User: The target is a YhcH/YjgK/YiaL family protein from Bacillota.

Target sequence: MLTENIKIEGKWDYRAVRFRRAIAFLKETDFLNEQPGSVLQIGDGMRAEVQEYETMPADTCRFESHRKYFDIQYVASGEECMGYIRQSELTPAEPYDAERDLAFYEEPQTAGRVHLRAGDFAVVSPDDGHKPRCIGDAPCLVRKIVVKVPVED

Starting minibinder: NREERQAYDRRKLRNYAKELRLLRRMARQIREAKPKSDSEYVLVKYGPGKPGDHGYGYAQVSMRQVRRAFRSLFRRLRALLREIAAQ

The two are predicted to dock like this:
Amino acid sequence: MLTENIKIEGKWDYRAVRFRRAIAFLKETDFLNEQPGSVLQIGDGMRAEVQEYETMPADTCRFESHRKYFDIQYVASGEECMGYIRQSELTPAEPYDAERDLAFYEEPQTAGRVHLRAGDFAVVSPDDGHKPRCIGDAPCLVRKIVVKVPVED
Amino acid sequence: NREERQAYDRRKLRNYAKELRLLRRMARQIREAKPKSDSEYVLVKYGPGKPGDHGYGYAQVSMRQVRRAFRSLFRRLRALLREIAAQ
Repeated sequence: MLTENIKIEGKWDYRAVRFRRAIAFLKETDFLNEQPGSVLQIGDGMRAEVQEYETMPADTCRFESHRKYFDIQYVASGEECMGYIRQSELTPAEPYDAERDLAFYEEPQTAGRVHLRAGDFAVVSPDDGHKPRCIGDAPCLVRKIVVKVPVED
Repeated sequence: NREERQAYDRRKLRNYAKELRLLRRMARQIREAKPKSDSEYVLVKYGPGKPGDHGYGYAQVSMRQVRRAFRSLFRRLRALLREIAAQ
């Protein structure tokens, strides 16, 4: 599924070589033996971060966004829900943190969500407010690989 | 059928019990940190790792968020119990 606002159609080129290379890396790499916290270099300014966590109740999570990178959030094992809302609809809760490439938002009145199971991935742009790590059916251990793809000028 | 529905109901109850235990664990960690207000975020462990293992299994959570999550959980639990009682 692709969702965009018609006023910004074509702003992001998800067919670009860097996205195809990132997906190829996910297909070709065995993550089962990687330690949580590992960072794998892909090249072209891209990296893959290995994460492992137990999902949390959605009300204890926050919407966030990034400015310097896209995320490709790939669920290697387990499952989670991710809240979604266009970043322009969110109210900032904290100033943008340039060192972490991270902004947090106040909880919106309504938002969408997507349920990611093992093998699923989502591509998150700077225009996407997202709330990852949320419980779907029950708390569950998730192994997630996050590929950081640079936003080019 | 009734047996399939009862199995579904039992699984939902077990899942809510797991969520309750997680919320209680979060609440304990927040109380032990003695935040200045219910809105203050506290670093809470939610996955494997040790203190000092950075980046994974820890999140910033406030008591206000935990209370909201408890209310949501109890609302869902009450709704399920009402459905079971109507069977």

Advisor: All structures and binding effects here come from computed models of the complex, not from measurements.

User: Binder Q60 only grazes target T60 and R62, and binder S72 grazes target D59. What would you expect from Q60E+S72H?

Advisor: Expect stronger binding, probably. E60, on the binder's second strand, forms a salt bridge with target R62. In the second helix, H72 hydrogen-bonds to target D59 and rests against it, as does the side chain of binder A69 without any hydrogen bond. Both mutations give a charged target residue a polar partner, so either could explain the gain. This mutant becomes the parent sequence.

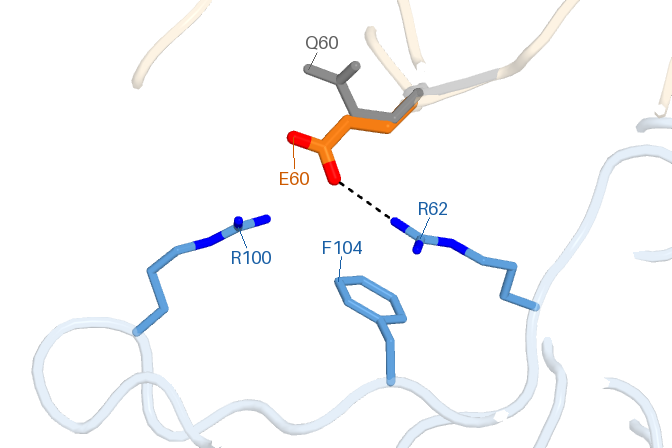
Q60E near target R62, R100 and F104, with the old side chain gray, the new one orange and target residues blue. Here and below, any dashes link polar atoms that lie close in one sampled model; the text goes by what most predictions agree on, which may be fewer bonds.

User: Q65, in the binder's second helix, lies against target D59 and T60. Is Q65R expected to enhance or reduce affinity?

Advisor: It is expected to reduce it, so the parent sequence stays. R65 hydrogen-bonds to the backbone of target D59 and C61 and forms a salt bridge with target E107, but leaves T60. The fit against T60 may matter more than polar links made by a long, flexible side chain.

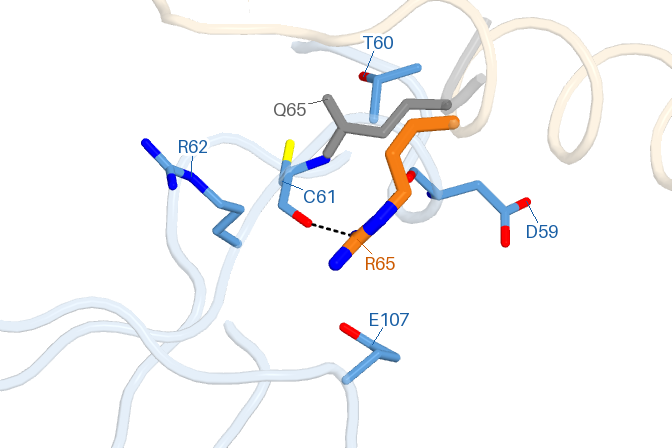
Q65R beside target D59, T60, C61 and E107.

User: Binder K18 touches target P139, binder H54 skims target E49 and Q51, and binder Y56 covers target P36, G37 and Q51. Sort K18A+H54N+Y56Q: stronger binder, weaker binder or no change.

Advisor: Stronger binder, by prediction. In the first helix, A18 still touches target P139, and binder L22 joins it there. In the loop, N54 has no stable partner and Q56 keeps only target Q51. Trimming the lysine may let the helix settle closer, but no mutation can be credited separately. All three enter the parent sequence.

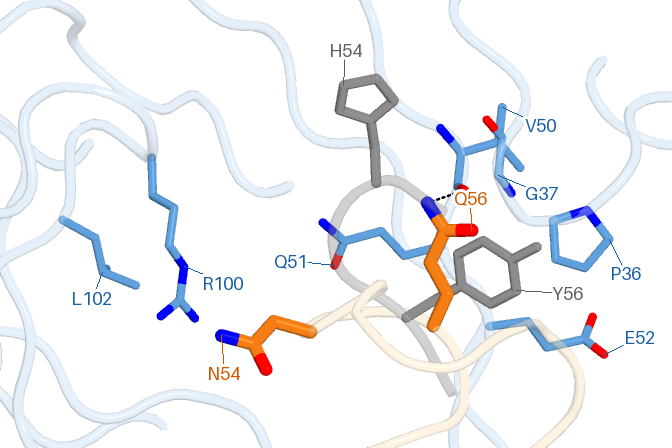
Y56Q and H54N near target P36, G37, Q51 and E52.

User: Binder E19 meets target P57 and I135, binder G55 brushes target Q51 and E52, and binder Q56 contacts Q51 too. How's binding affected by E19W+G55H+Q56L?

Advisor: Negatively, in the model. W19 keeps the old contacts, adds target P139 and hydrogen-bonds to the backbone of target D137, while binder N15 loses its own bond there. H55 scarcely reaches target R133, and L56 lies over target P36, G37 and Q51. The bulky tryptophan may simply displace an existing interaction, though the loop changes could also cost. None is kept.

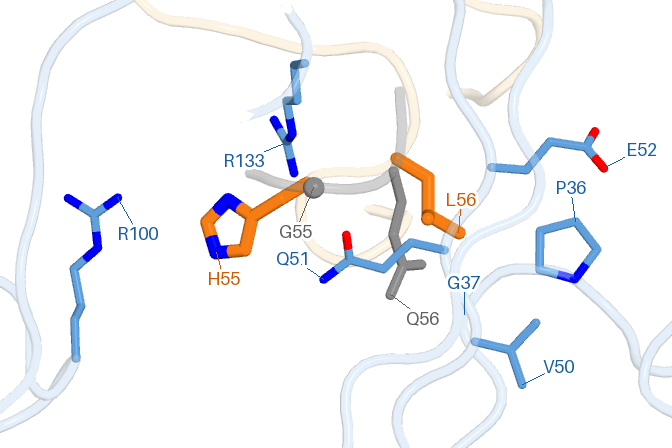
Q56L and G55H with target P36, G37, Q51 and R133.

User: Binder L22 sits on target P57 and P139, binder Y41 leans on target R62, and binder Q65 touches target T60 and bonds to its backbone. What would you expect from L22S+Y41R+Q65L?

Advisor: Expect weaker binding, likely. S22 hardly reaches the prolines, and L65 cannot make the side-chain hydrogen bond. R41 gains a salt bridge with target E94 but puts positive charge beside target R62. Each mutation has a plausible cost, and the parent sequence stands.

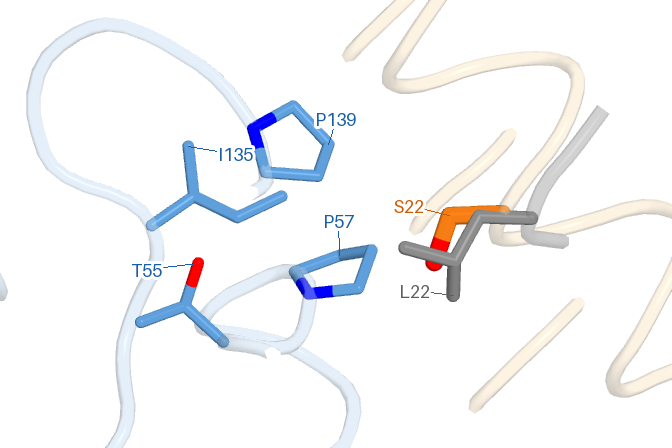
L22S facing target T55, P57 and P139.

User: Binder N54 has no stable contact, while binder R68 holds target D59 through packing, a salt bridge and a bond to its backbone. Is N54D+R68G expected to be affinity-enhancing or affinity-reducing?

Advisor: Expected to be reducing, so neither is adopted. D54 only skims target R133, and G68 retains little contact with target D59. Losing the arginine's grip is a likely cause, and glycine may also loosen the helix, though N54D could contribute.

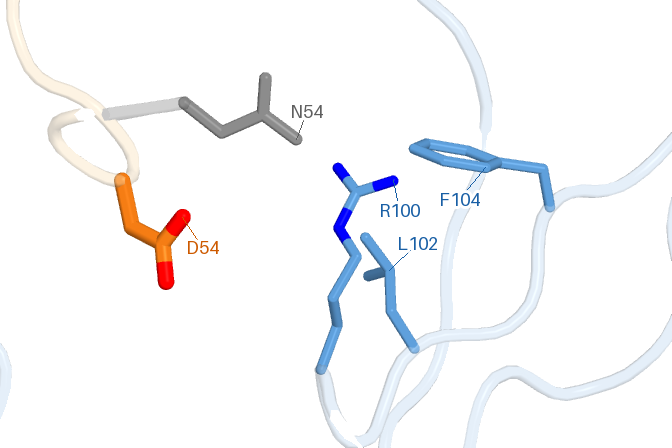
N54D with target R100, L102 and F104.

User: Binder loop residue Y46 rests on target E54 and M56 and pairs backbones with E54, and binder Q65 bonds to target T60. Which bin fits Y46L+Q65Y: stronger, weaker or no change?

Advisor: A much weaker binder, as predicted. The mutant cannot be placed reliably on the target, so there are no contacts to explain the drop or show which mutation is responsible. The parent sequence is unchanged.

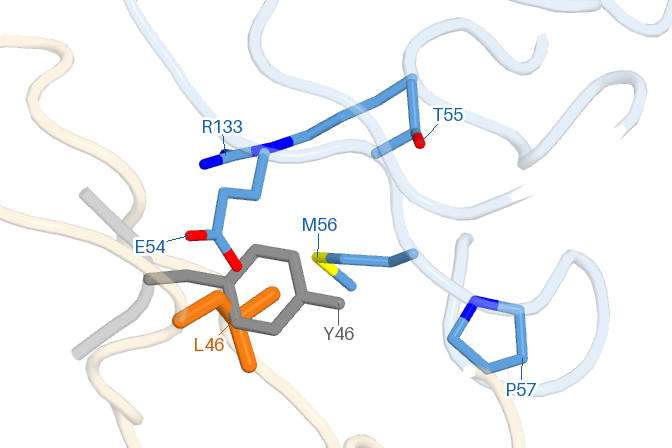
Y46L laid onto the parent's pose, near target E54, M56 and R133.

User: Binder N15 bonds to the backbone of target D137 and touches target A138. Binder Q56 and Q65 meet target Q51 and T60, respectively. How's binding affected by N15V+Q56F+Q65R?

Advisor: Negatively, the prediction says, and the mutant is set aside. V15 keeps target A138 but loses the hydrogen bond, while F56 stays on target Q51. R65 again trades target T60 for E107 and the backbone of D59 and C61. Since Q65R is unfavorable alone, it probably explains at least part of this.

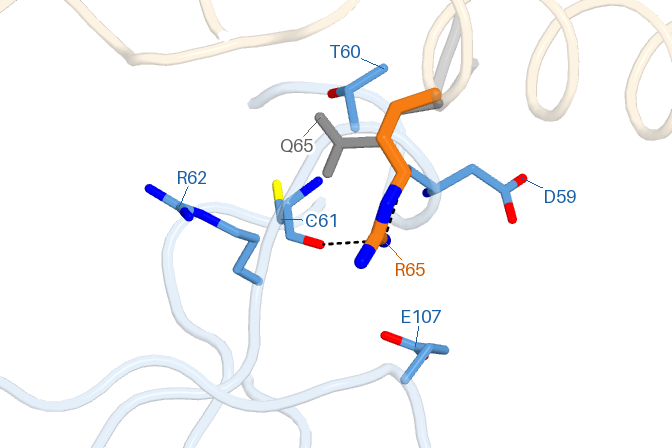
Q65R among target D59, T60, C61 and E107.

User: Binder L22 lies on target P57 and P139, and binder Q65 reaches the backbone of target T60. What would you expect if L22W+Q65N were applied?

Advisor: Expect far weaker binding. W22 leaves target P57, contacting target E54, M56 and P139 and bonding to the backbone of T55. N65 touches target T60 without the hydrogen bond, and binder E60 ends up near the like charge of target E94. Tryptophan may be too large for its site and asparagine too short. Neither carries forward.

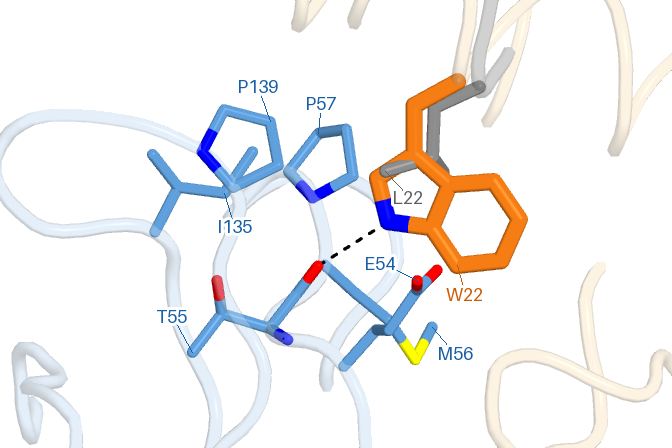
L22W with target E54, T55, M56, P57 and P139.

User: Binder E19 contacts target P57 and I135, binder Y46 target E54 and M56, and binder A69 target D59. Should E19Q+Y46F+A69I enhance or reduce affinity?

Advisor: It is expected to reduce it sharply. F46 preserves the tyrosine's contacts, Q19 shifts to target I135 and P139, and I69 reaches target P57 as well as D59. Binder L23, M26 and Y41 lose target P57, M56 and R62, respectively. The larger residue at 69 might wedge the surfaces apart, but its effect isn't isolated. The parent sequence stays.

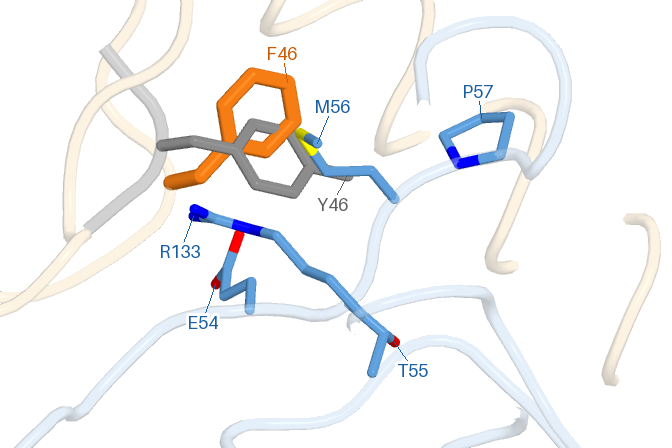
Y46F beside target E54, M56 and P57.

User: Binder Y41, Q56 and Q65 rest on target R62, Q51 and T60, in that order. Sort Y41Q+Q56T+Q65N into stronger, weaker or no change.

Advisor: Much weaker, in the model, so it is dropped. All three new side chains make only glancing contacts. Binder Y46 loses its backbone bond with target E54, while binder P48 picks up target L141. Shortening several side chains together seems to unseat the loop.

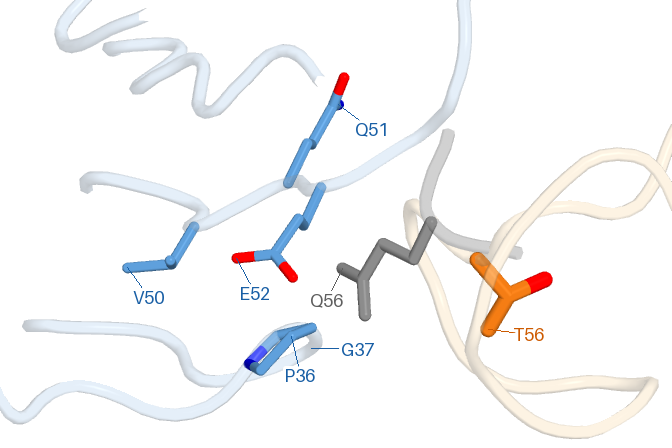
Q56T near target P36, G37, Q51 and E52.

User: Binder E19 lies against target P57 and I135, and binder E60 has its salt bridge with target R62. How's binding affected by E19Y+E60K?

Advisor: Very negatively, by prediction, and the binder shifts position. Y19 meets target P139, while K60 contacts target L141 and pairs backbones with it. Binder L22 leaves target P139, binder Q56 leaves target Q51, and binder Y46 loses its bond to target E54. Reversing the charge facing R62 plausibly drives the move, perhaps helped by the bulky tyrosine. Both glutamates stay.

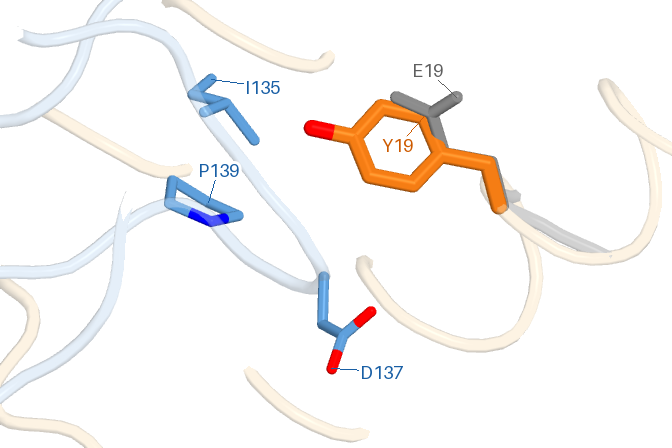
E19Y near target I135, D137 and P139, with the old binder laid onto the new pose.

User: Binder Y41 leans on target R62, and binder H72 hydrogen-bonds to target D59. What would you expect from Y41P+H72S?

Advisor: Expect weaker binding, likely, leaving the parent sequence as it is. P41 has no lasting contact, and S72 hardly reaches target D59. That aspartate also loses its salt bridge with binder R68 and its contact with binder A69, although binder P48 gains target P36. This suggests H72 helps seat the second helix, but the proline may share the blame.

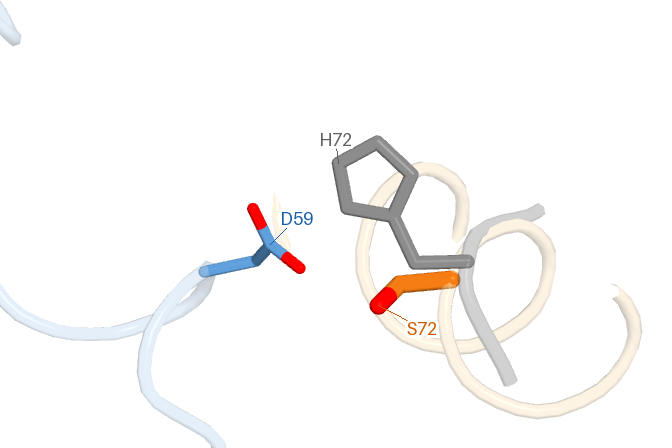
H72S opposite target D59.

User: Binder Y46 sits on target E54 and M56, with a backbone bond to E54. Is Y46I expected to be enhancing or reducing?

Advisor: Expected to be strongly enhancing, and it joins the parent sequence. I46 keeps the backbone bond and nestles against target Y53 and M56. Binder N54 now contacts target E49 and binder E60 adds a salt bridge with target R100, though binder M26 leaves target M56. Isoleucine's beta-branching favors an extended backbone, which may suit the pairing with E54. Leucine and phenylalanine lack that branching, but their mutants carry other changes, so the comparison is loose.

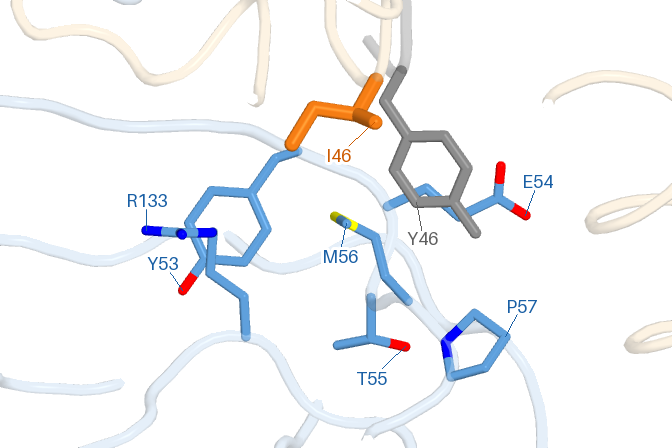
Y46I with target Y53, E54 and M56.

User: Binder L22 covers target P57 and P139, and binder Y41 touches target R62. Is L22D+Y41K a stronger binder, a weaker binder or no change?

Advisor: A far weaker binder, as modelled. D22 sits near negative target E54, and K41 near positive target R62. Binder N15 and N54 lose their packing on target D137 and E49, and binder G55 swaps its bond with target E52 for one with R133. Despite some new contacts elsewhere, replacing packing with charge repulsion probably dominates. Neither mutation is kept.

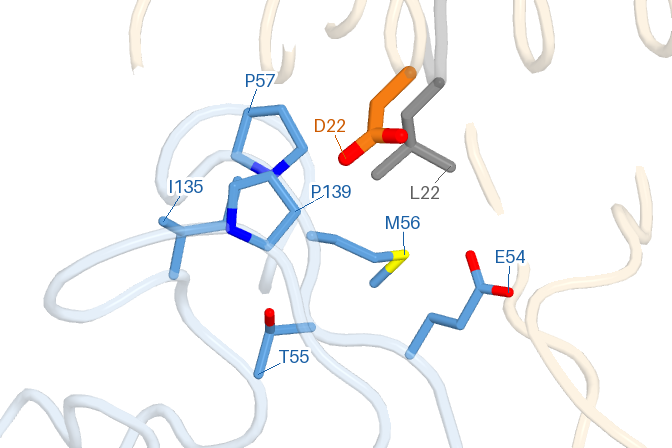
L22D near target E54, P57 and P139.

User: Binder K50 has no regular partner, while binder N54 touches target E49 and bonds through its backbone to target Q51. How's binding affected by K50A+N54F?

Advisor: It isn't, really, according to the prediction. A50 remains free of the target, and F54 lies on target V39 and E49 without the bond to Q51. Added nonpolar contact may roughly offset that loss. The parent sequence is retained.

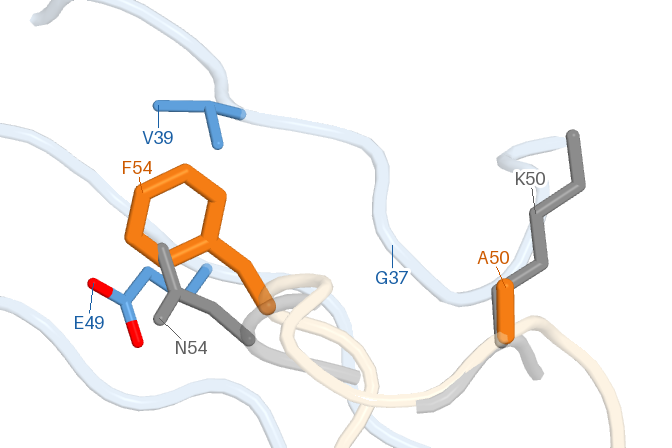
N54F and K50A with target G37, V39 and E49.

User: Which design ranks best overall?

Advisor: The one carrying K18A+Y46I+H54N+Y56Q+Q60E+S72H. It is predicted to bind far better than the start, with a confidently modelled interface.

Its sequence: NREERQAYDRRKLRNYAAELRLLRRMARQIREAKPKSDSEYVLVKIGPGKPGDNGQGYAEVSMRQVRRAFRHLFRRLRALLREIAAQ

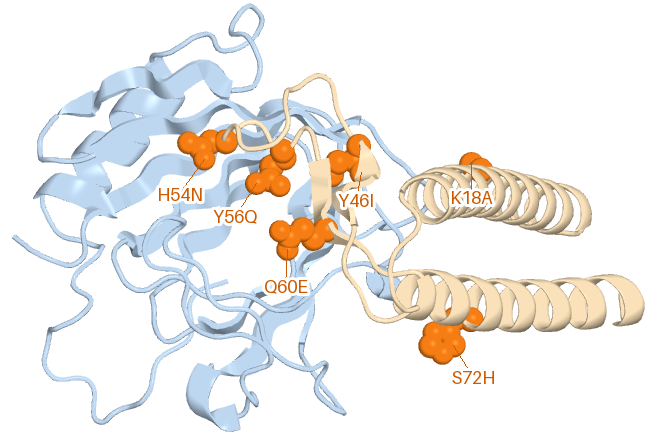
The whole final complex, with the target pale blue, the binder pale orange and side chains that differ from the start as orange spheres.

User: What does this target want from a binder?

Advisor: The predictions most clearly favor isoleucine at binder position 46, lying against target Y53 and M56 while its backbone pairs with target E54. They also favor glutamine over arginine at binder position 65, next to target T60, and every mutant replacing that glutamine ranks lower.

The remaining preferences are inferred from combined mutations. The models favor an acid at binder position 60 for target R62 and R100, and binder R68, a small A69 and a hydrogen-bonding H72 around target D59. They favor a medium-sized nonpolar residue such as binder L22 on target P57 and P139, supported by binder N15, A18 and E19, and an aromatic binder Y41 against target R62. Binder positions 50 and 54 appear more tolerant.

The predictions disfavor positive charge facing target R62, negative charge near target E54, extra bulk at binder positions 19, 22 and 69, and new contacts that come at the expense of existing packing or backbone hydrogen bonds.